Designing a minibinder for a Bacteroidota DUF86 protein

The target is a DUF86 domain-containing protein from Bacteroidota, and the sequence used here may be just one domain of it. The site is a largely helical surface with adjoining loops, where hydrophobic side chains mix with charged ones.

Target sequence: MDNQIKTWLYDILNAINEIESFFIDTPKFFEVYQNDLRTKRAVERNIEIIGEAMNRILKLEPTITYF

Starting binder, 94 residues in four helices: SSRRAVELLLTVLLVYLLRKYLSEEARQIFLIIIASHVQDYFGSKEEAEREIEEYLEELGIPRDSPEFKRIIRVFKEVMRDVEEFLEEQRRERQ

Computed backbone of the complex, before any changes:
Amino acid sequence: MDNQIKTWLYDILNAINEIESFFIDTPKFFEVYQNDLRTKRAVERNIEIIGEAMNRILKLEPTITYF
Amino acid sequence: SSRRAVELLLTVLLVYLLRKYLSEEARQIFLIIIASHVQDYFGSKEEAEREIEEYLEELGIPRDSPEFKRIIRVFKEVMRDVEEFLEEQRRERQ
């Protein structure tokens, strides 16, 4: 159980790191991002990964919602 | 409640809860993502807030609860940061 939650937390951290990686060579301007449909789709996929990992954590440990 | 409202709320909460640990660069990335998500899926922060409020009610969190009020206050605070960041970017282009 504790190892499963650690795995899902790593999935969240990896998704955050992946999102940051898309901007290594891209200016952090709204209009650039807004027109970069490939990056937007990749970001949205990673947000979905974060949401799924959070949902699985909540199902196993509902009390963790207090953080 | 739409998946897009849940995703927006998650991203807003991530920025807020991790604010001490996020670099300024990482924070700016997430402010841009939030701005884009609001524009693409809601059109305005007011519509986004309304859909987040509906989602919270669907979860059983009453509008008069401290939890509801805190979440909405956090949303408004992060959206103010988004707007200030976008305004700064517009000045840089002029």
């Amino acid at each position: 159980m504790d190892n499963q939650i650690k795995t899902w937390l790593y999935d969240i951290l990896n998704a955050i790191n992946e999102i940051e990686s898309f901007f290594i060579d891209t200016p952090k301007f709204f209009e650039v991002y807004q027109n970069d449909l490939r990056t937007k789709r990749a970001v949205e996929r990673n947000i979905e990964i974060i949401g799924e990992a959070m949902n699985r954590i909540l199902k196993l440990e509902p009390t963790i919602t207090y953080f | 409640s739409s998946r897009r409202a849940v995703e927006l709320l998650l991203t807003v909460l991530l920025v807020y809860l991790l604010r001490k640990y996020l670099s300024e660069e990482a924070r700016q990335i997430f402010l841009i993502i939030i701005a884009s998500h609001v524009q693409d899926y809601f059109g305005s922060k007011e519509e986004a807030e309304r859909e987040i409020e509906e989602y919270l009610e669907e979860l059983g969190i009453p509008r008069d609860s401290p939890e509801f009020k805190r979440i909405i206050r956090v949303f408004k605070e992060v959206m103010r940061d988004v707007e200030e960041f976008l305004e700064e970017q517009r000045r840089e282009r002029q």

All structures and outcomes here are computed by a prediction model, so real binding may differ. Each trial changes the baseline, meaning the best binder so far.

1. Suppose I29V+I32N+L86F were introduced. What would happen to binding? It would probably weaken sharply. In the binder's second helix, I29 touches target F23 and K28, and I32 lies against target K28, F29, F30 and Y33. From the fourth helix, L86 meets target F30. The variant has no reliable pose, perhaps because this hydrophobic cluster is disturbed in several places at once.

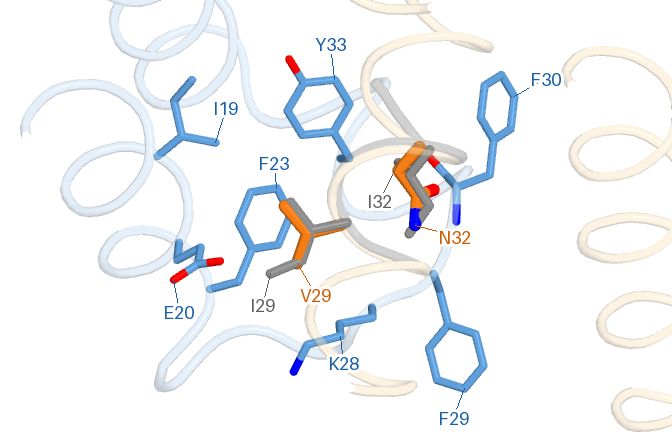
I32N and I29V overlaid on the earlier pose near target F23, K28, F30 and Y33, with old side chains gray, new ones orange and target residues blue. In every panel, a dashed line is a polar contact in that particular model; the discussion ignores those that don't recur across predictions.

2. Does L18F+D40Q compromise recognition of the target? Yes, predicted recognition suffers. Binder position 18 only grazes the target either way. Binder D40 hydrogen-bonds to target Q34 and forms a salt bridge with target K40, while the neutral glutamine manages just a hydrogen bond to that lysine, which may explain the cost.

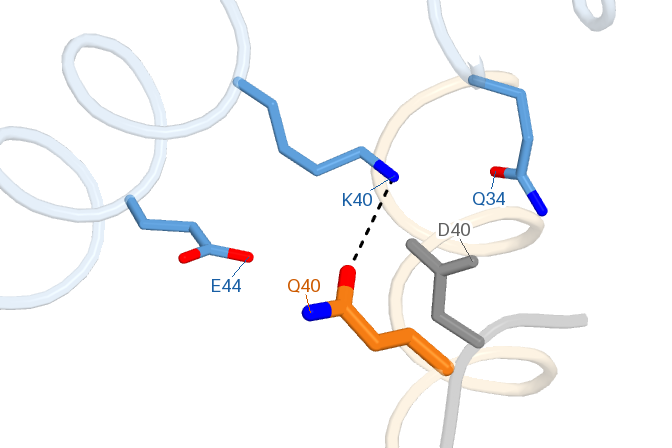
D40Q beside target Q34, K40 and E44.

3. Does L14Q+I32M affect how the binder binds? It seems to: predicted binding weakens greatly. In the first helix, position 14 leaves target I16 for I50 and the backbone of I47, and binder R3 loses its salt bridge to target E48. Methionine keeps the partners of binder I32 and adds target F23, so touching more residues is no guarantee of a better design.

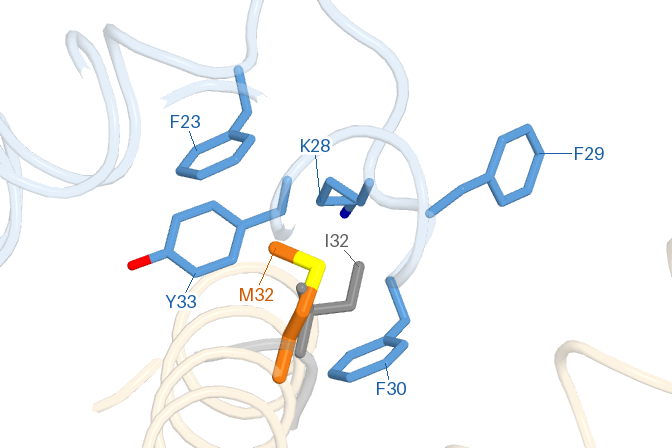
I32M among target F23, K28, F29, F30 and Y33.

4. Judge the Q39K+D40E+Y41K variant: does binding drop? Yes, it is predicted to. Binder K39 still touches target F30, and binder E40 retains the bonds to target Q34 and K40. The clearer loss is binder Y41, whose ring and hydroxyl engage target E44. Lysine hardly reaches that glutamate despite its opposite charge.

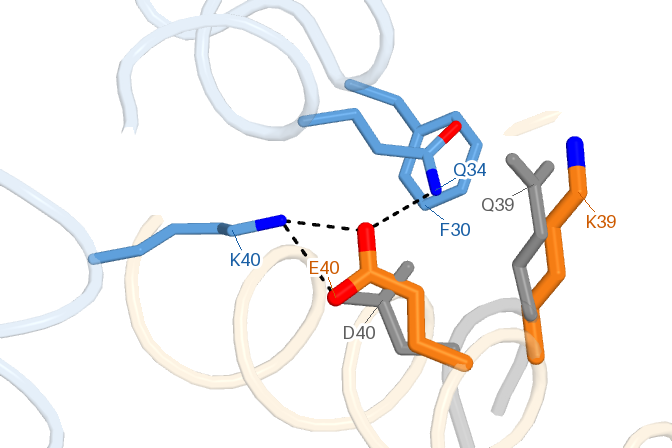
D40E and Q39K near target F30, Q34 and K40.

5. Would you keep A26R+I29E or drop it? Drop it; expected binding falls steeply. Binder A26 rests on target E20, and I29 on target F23 and K28. No dependable pose emerges for the variant. Putting a charge against a phenylalanine ring is a plausible problem, though the changes aren't separated.

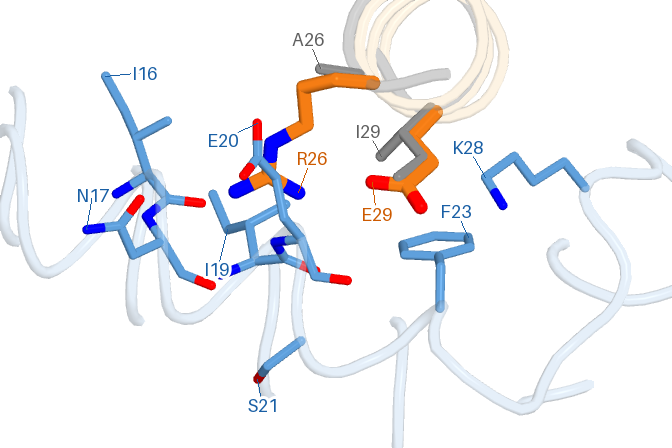
I29E and A26R overlaid on the earlier pose near target E20, F23 and K28.

6. What would happen to binding with E7R+A35F+Q89W? It would likely weaken a great deal. Binder R7 turns a like-charge clash with target E48 into a salt bridge, and F35 touches target F30 and Q34. But tryptophan gives up the hydrogen bonds from binder Q89 to the backbone of target K28 and F30, and other contacts with K28 vanish. Losing hold of that loop may outweigh the gains.

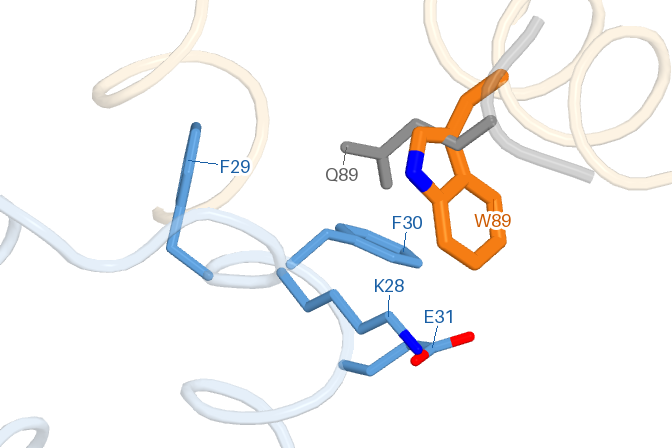
Q89W beside target K28, F29, F30 and E31.

7. Does I29Y+Q39N+R93K compromise recognition? Yes, severely, in the prediction. Binder Y29 still meets target F23 and K28, and K93 gains a salt bridge with target E31. However, the shorter N39 only brushes target F30, and binder I32 loses that ring too. Looser packing there could be responsible.

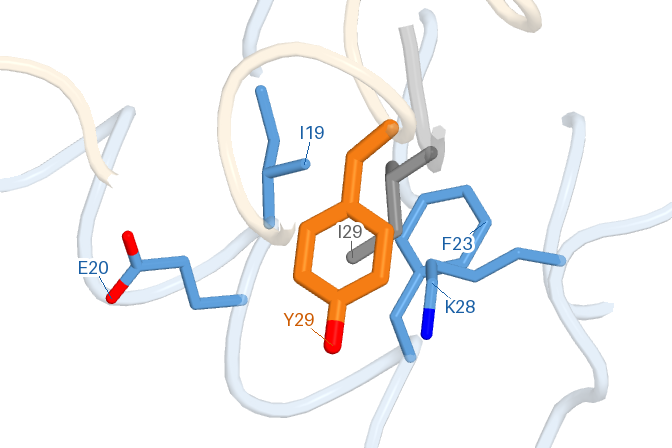
I29Y near target I19, E20, F23 and K28.

8. Tell me whether I33W+Q39L+Q89Y affects binding. It appears to: modelled binding weakens. Binder I33 sits against target Y33 and V43, whereas the bulkier tryptophan trades Y33 for I47. Binder L39 stays on target F30, and Y89 keeps target F29 but again forfeits the loop's backbone hydrogen bonds.

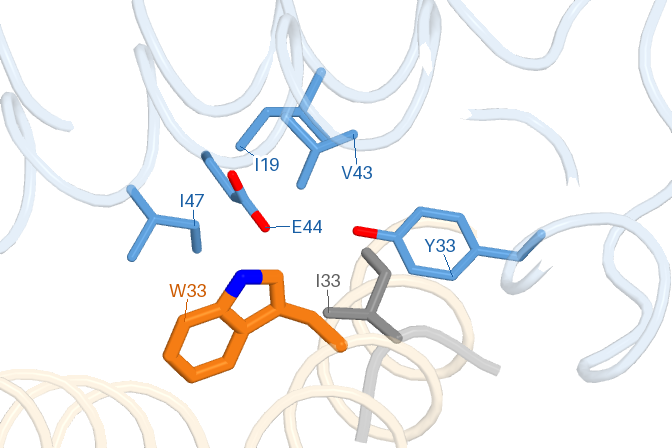
W in place of binder I33 (I33W), near target Y33, V43 and I47.

9. Does binding drop with L14E+E25P? Yes, the predicted drop is large. Like glutamine before it, glutamate at binder position 14 abandons target I16, here for I50 and the backbone of G51. Proline largely loses the contact between binder E25 and target K28. A charge among hydrophobic neighbors and a more constrained backbone could each contribute.

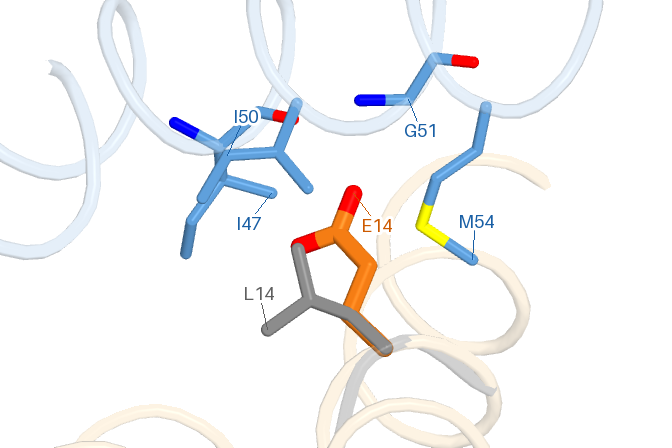
L14E near target I47, I50, G51 and M54, with the old binder overlaid on the new pose.

10. Is D40R+F85L one to keep or drop? Drop it; binding is expected to suffer. Arginine gives up binder D40's bonds to target Q34 and K40, and a positive charge is a poor match for that lysine. Binder F85 only skims target K28, so its replacement seems the lesser loss.

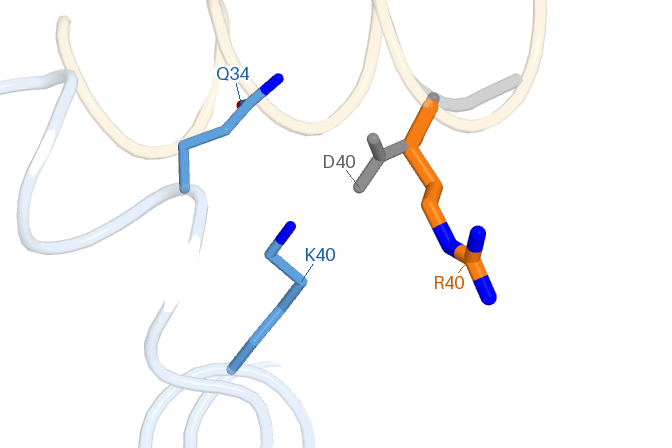
D40R beside target Q34 and K40.

11. Suppose the binder carried R3K+S36E+L86E. How would it bind? Probably far more weakly, and the model cannot place it with confidence. Binder R3 pairs with target E48, the small S36 fits against target Y33 while hydrogen-bonding to Q34, and L86 covers target F30. Glutamates may be ill suited to those aromatic surroundings.

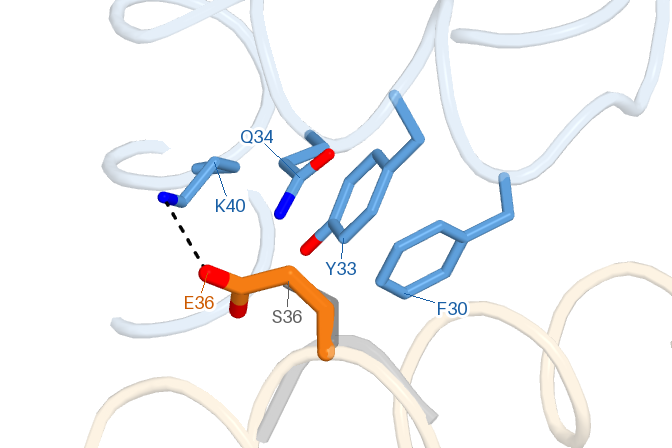
S36E near target F30, Y33, Q34 and K40.

12. Does L14I+E25S compromise recognition? No, predicted recognition improves, and this becomes the baseline. Binder I14 keeps target I16 and adds I12, while S25 hydrogen-bonds to target K28. Binder V6 also settles against target G51 and N55. Staying hydrophobic at position 14 may help, but the two changes share the credit.

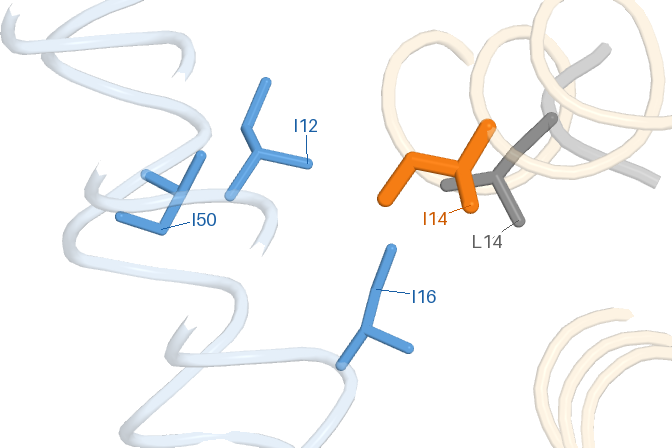
L14I among target I12, I16 and I50.

13. Does R3I+E7I+L22N affect binding? It seems to: computed binding is much weaker. Binder I7 keeps target I47 and removes the repulsion with E48, but I3 cannot form arginine's salt bridge to that glutamate. Binder N22 also lets go of target I16, where leucine had been resting.

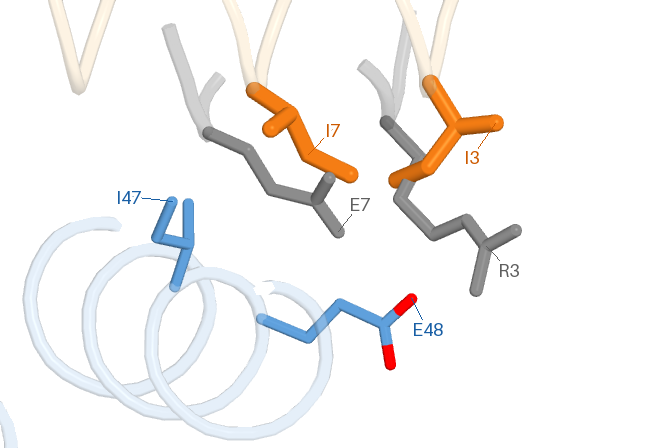
E7I and R3I beside target I47 and E48.

14. Judge E67P+Q89I: does binding drop? Yes, it is predicted to fall sharply. Both changes lie in the fourth helix. Proline loses binder E67's hydrogen bond and packing with target Y66. Isoleucine still touches target F29, but its side chain cannot hydrogen-bond to the loop backbone as binder Q89 does.

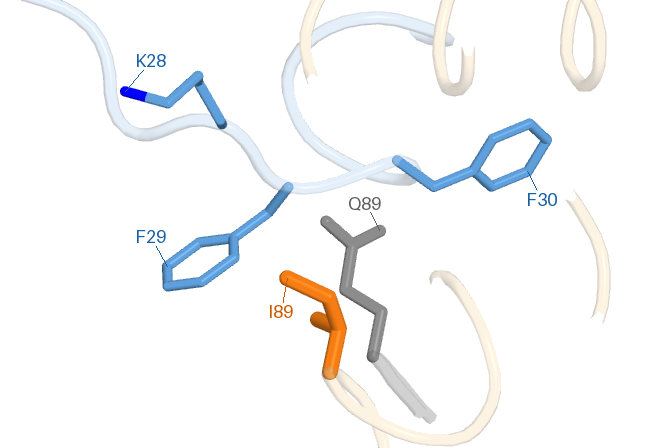
Q89I beside target K28, F29 and F30.

15. Would you keep or drop L22A+Y41A+D81E? Drop it; predicted binding suffers badly. The alanines are apparently too short to replace binder L22 on target I16 or binder Y41 on target E44. Binder position 81 makes no lasting contact before or after, so the truncations are the likelier cause.

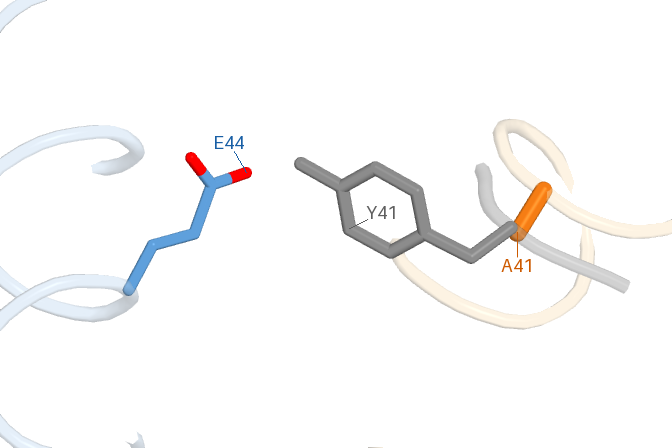
Y41A opposite target E44.

16. What would I29Y+I33F do to binding? It would likely weaken it greatly, leaving no trustworthy pose. In the baseline, binder I29 lies against target E20, F23 and K28, and binder I33 against target V43. Two aromatic rings may be too bulky for spaces that fit isoleucine.

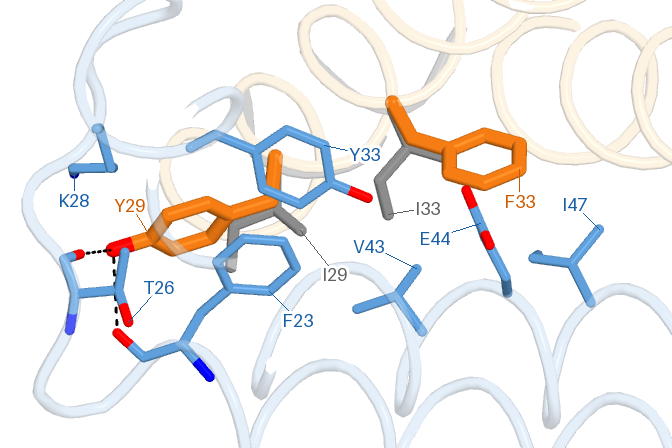
I29Y and I33F near target F23, K28, Y33 and V43.

17. Does L13D+V15S+Y21H compromise recognition? No, it is predicted to improve, giving a new baseline. Binder position 13 loses target F67, S15 only brushes target I50, and position 21 has no steady partner, so these contacts don't explain the gain. The pose shifts, though. Binder R4 now pairs with target E44 and L8 meets target I47 and E48, while the contacts from binder R3 and V6 go.

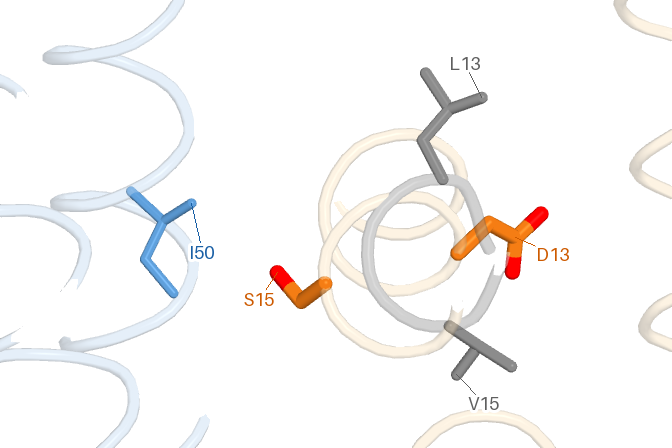
L13D and V15S near target I50, with the old binder overlaid on the new pose.

18. Tell me whether A26R+L59K+F85L affects binding. It doesn't appear to in the prediction, so the baseline stays. Binder R26 gains a salt bridge with target E20, and positions 59 and 85 make no lasting contact. Binder I14 and I71 lose target Y66 and F67, perhaps offsetting the gain. Tolerance here suggests that I29E and D40R drove the losses in trials 5 and 10, although the baseline has since changed.

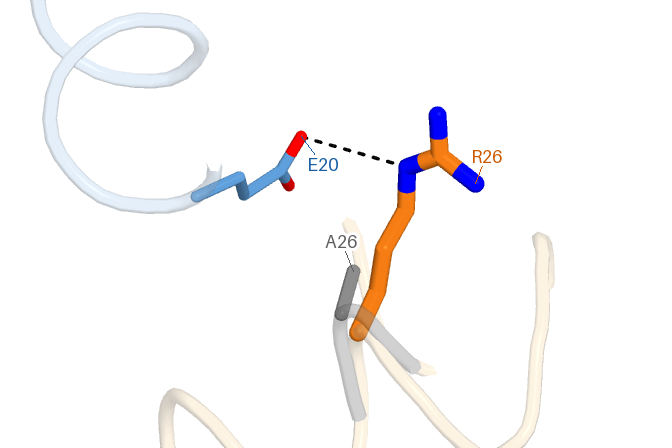
A26R beside target E20.

The best design is that of trial 17, carrying L13D+L14I+V15S+Y21H+E25S. It has a confidently modelled interface and is predicted to bind far better than the start.

Final sequence: SSRRAVELLLTVDISYLLRKHLSESARQIFLIIIASHVQDYFGSKEEAEREIEEYLEELGIPRDSPEFKRIIRVFKEVMRDVEEFLEEQRRERQ

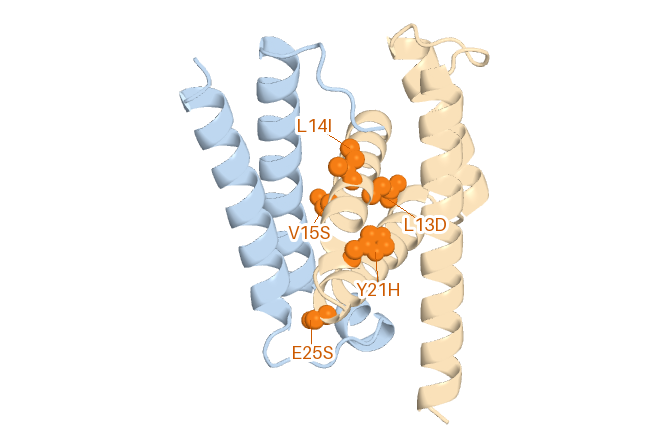
The final complex, with the target pale blue, the binder pale orange and side chains that differ from the start as orange spheres.

What does this target want? The predictions favor a hydrophobic center, with binder I29, F30, I32 and I33 covering the target from I16 to V43, and binder A35 and L86 against target F30. Every variant that replaces one of those isoleucines fares worse, though always alongside other changes.

Around that center, the predictions favor specific polar partners: binder S25 for target K28, a small S36 and an acidic D40 for target Q34 and K40, Y41 for target E44, and Q89 for the backbone of the target's K28 to F30 loop. In the final pose, binder arginines R4, R19 and R93 meet target glutamates, L8, T11 and V12 cover target I47, and I14 lies against target M54, Y66 and F67.

The predictions argue against bulky rings at binder positions 29 and 33, polar residues at 14, a positive charge at 40, and trading away the hydrogen bonds of Y41 or Q89. They give no reason to prefer an extra salt bridge over keeping that network intact.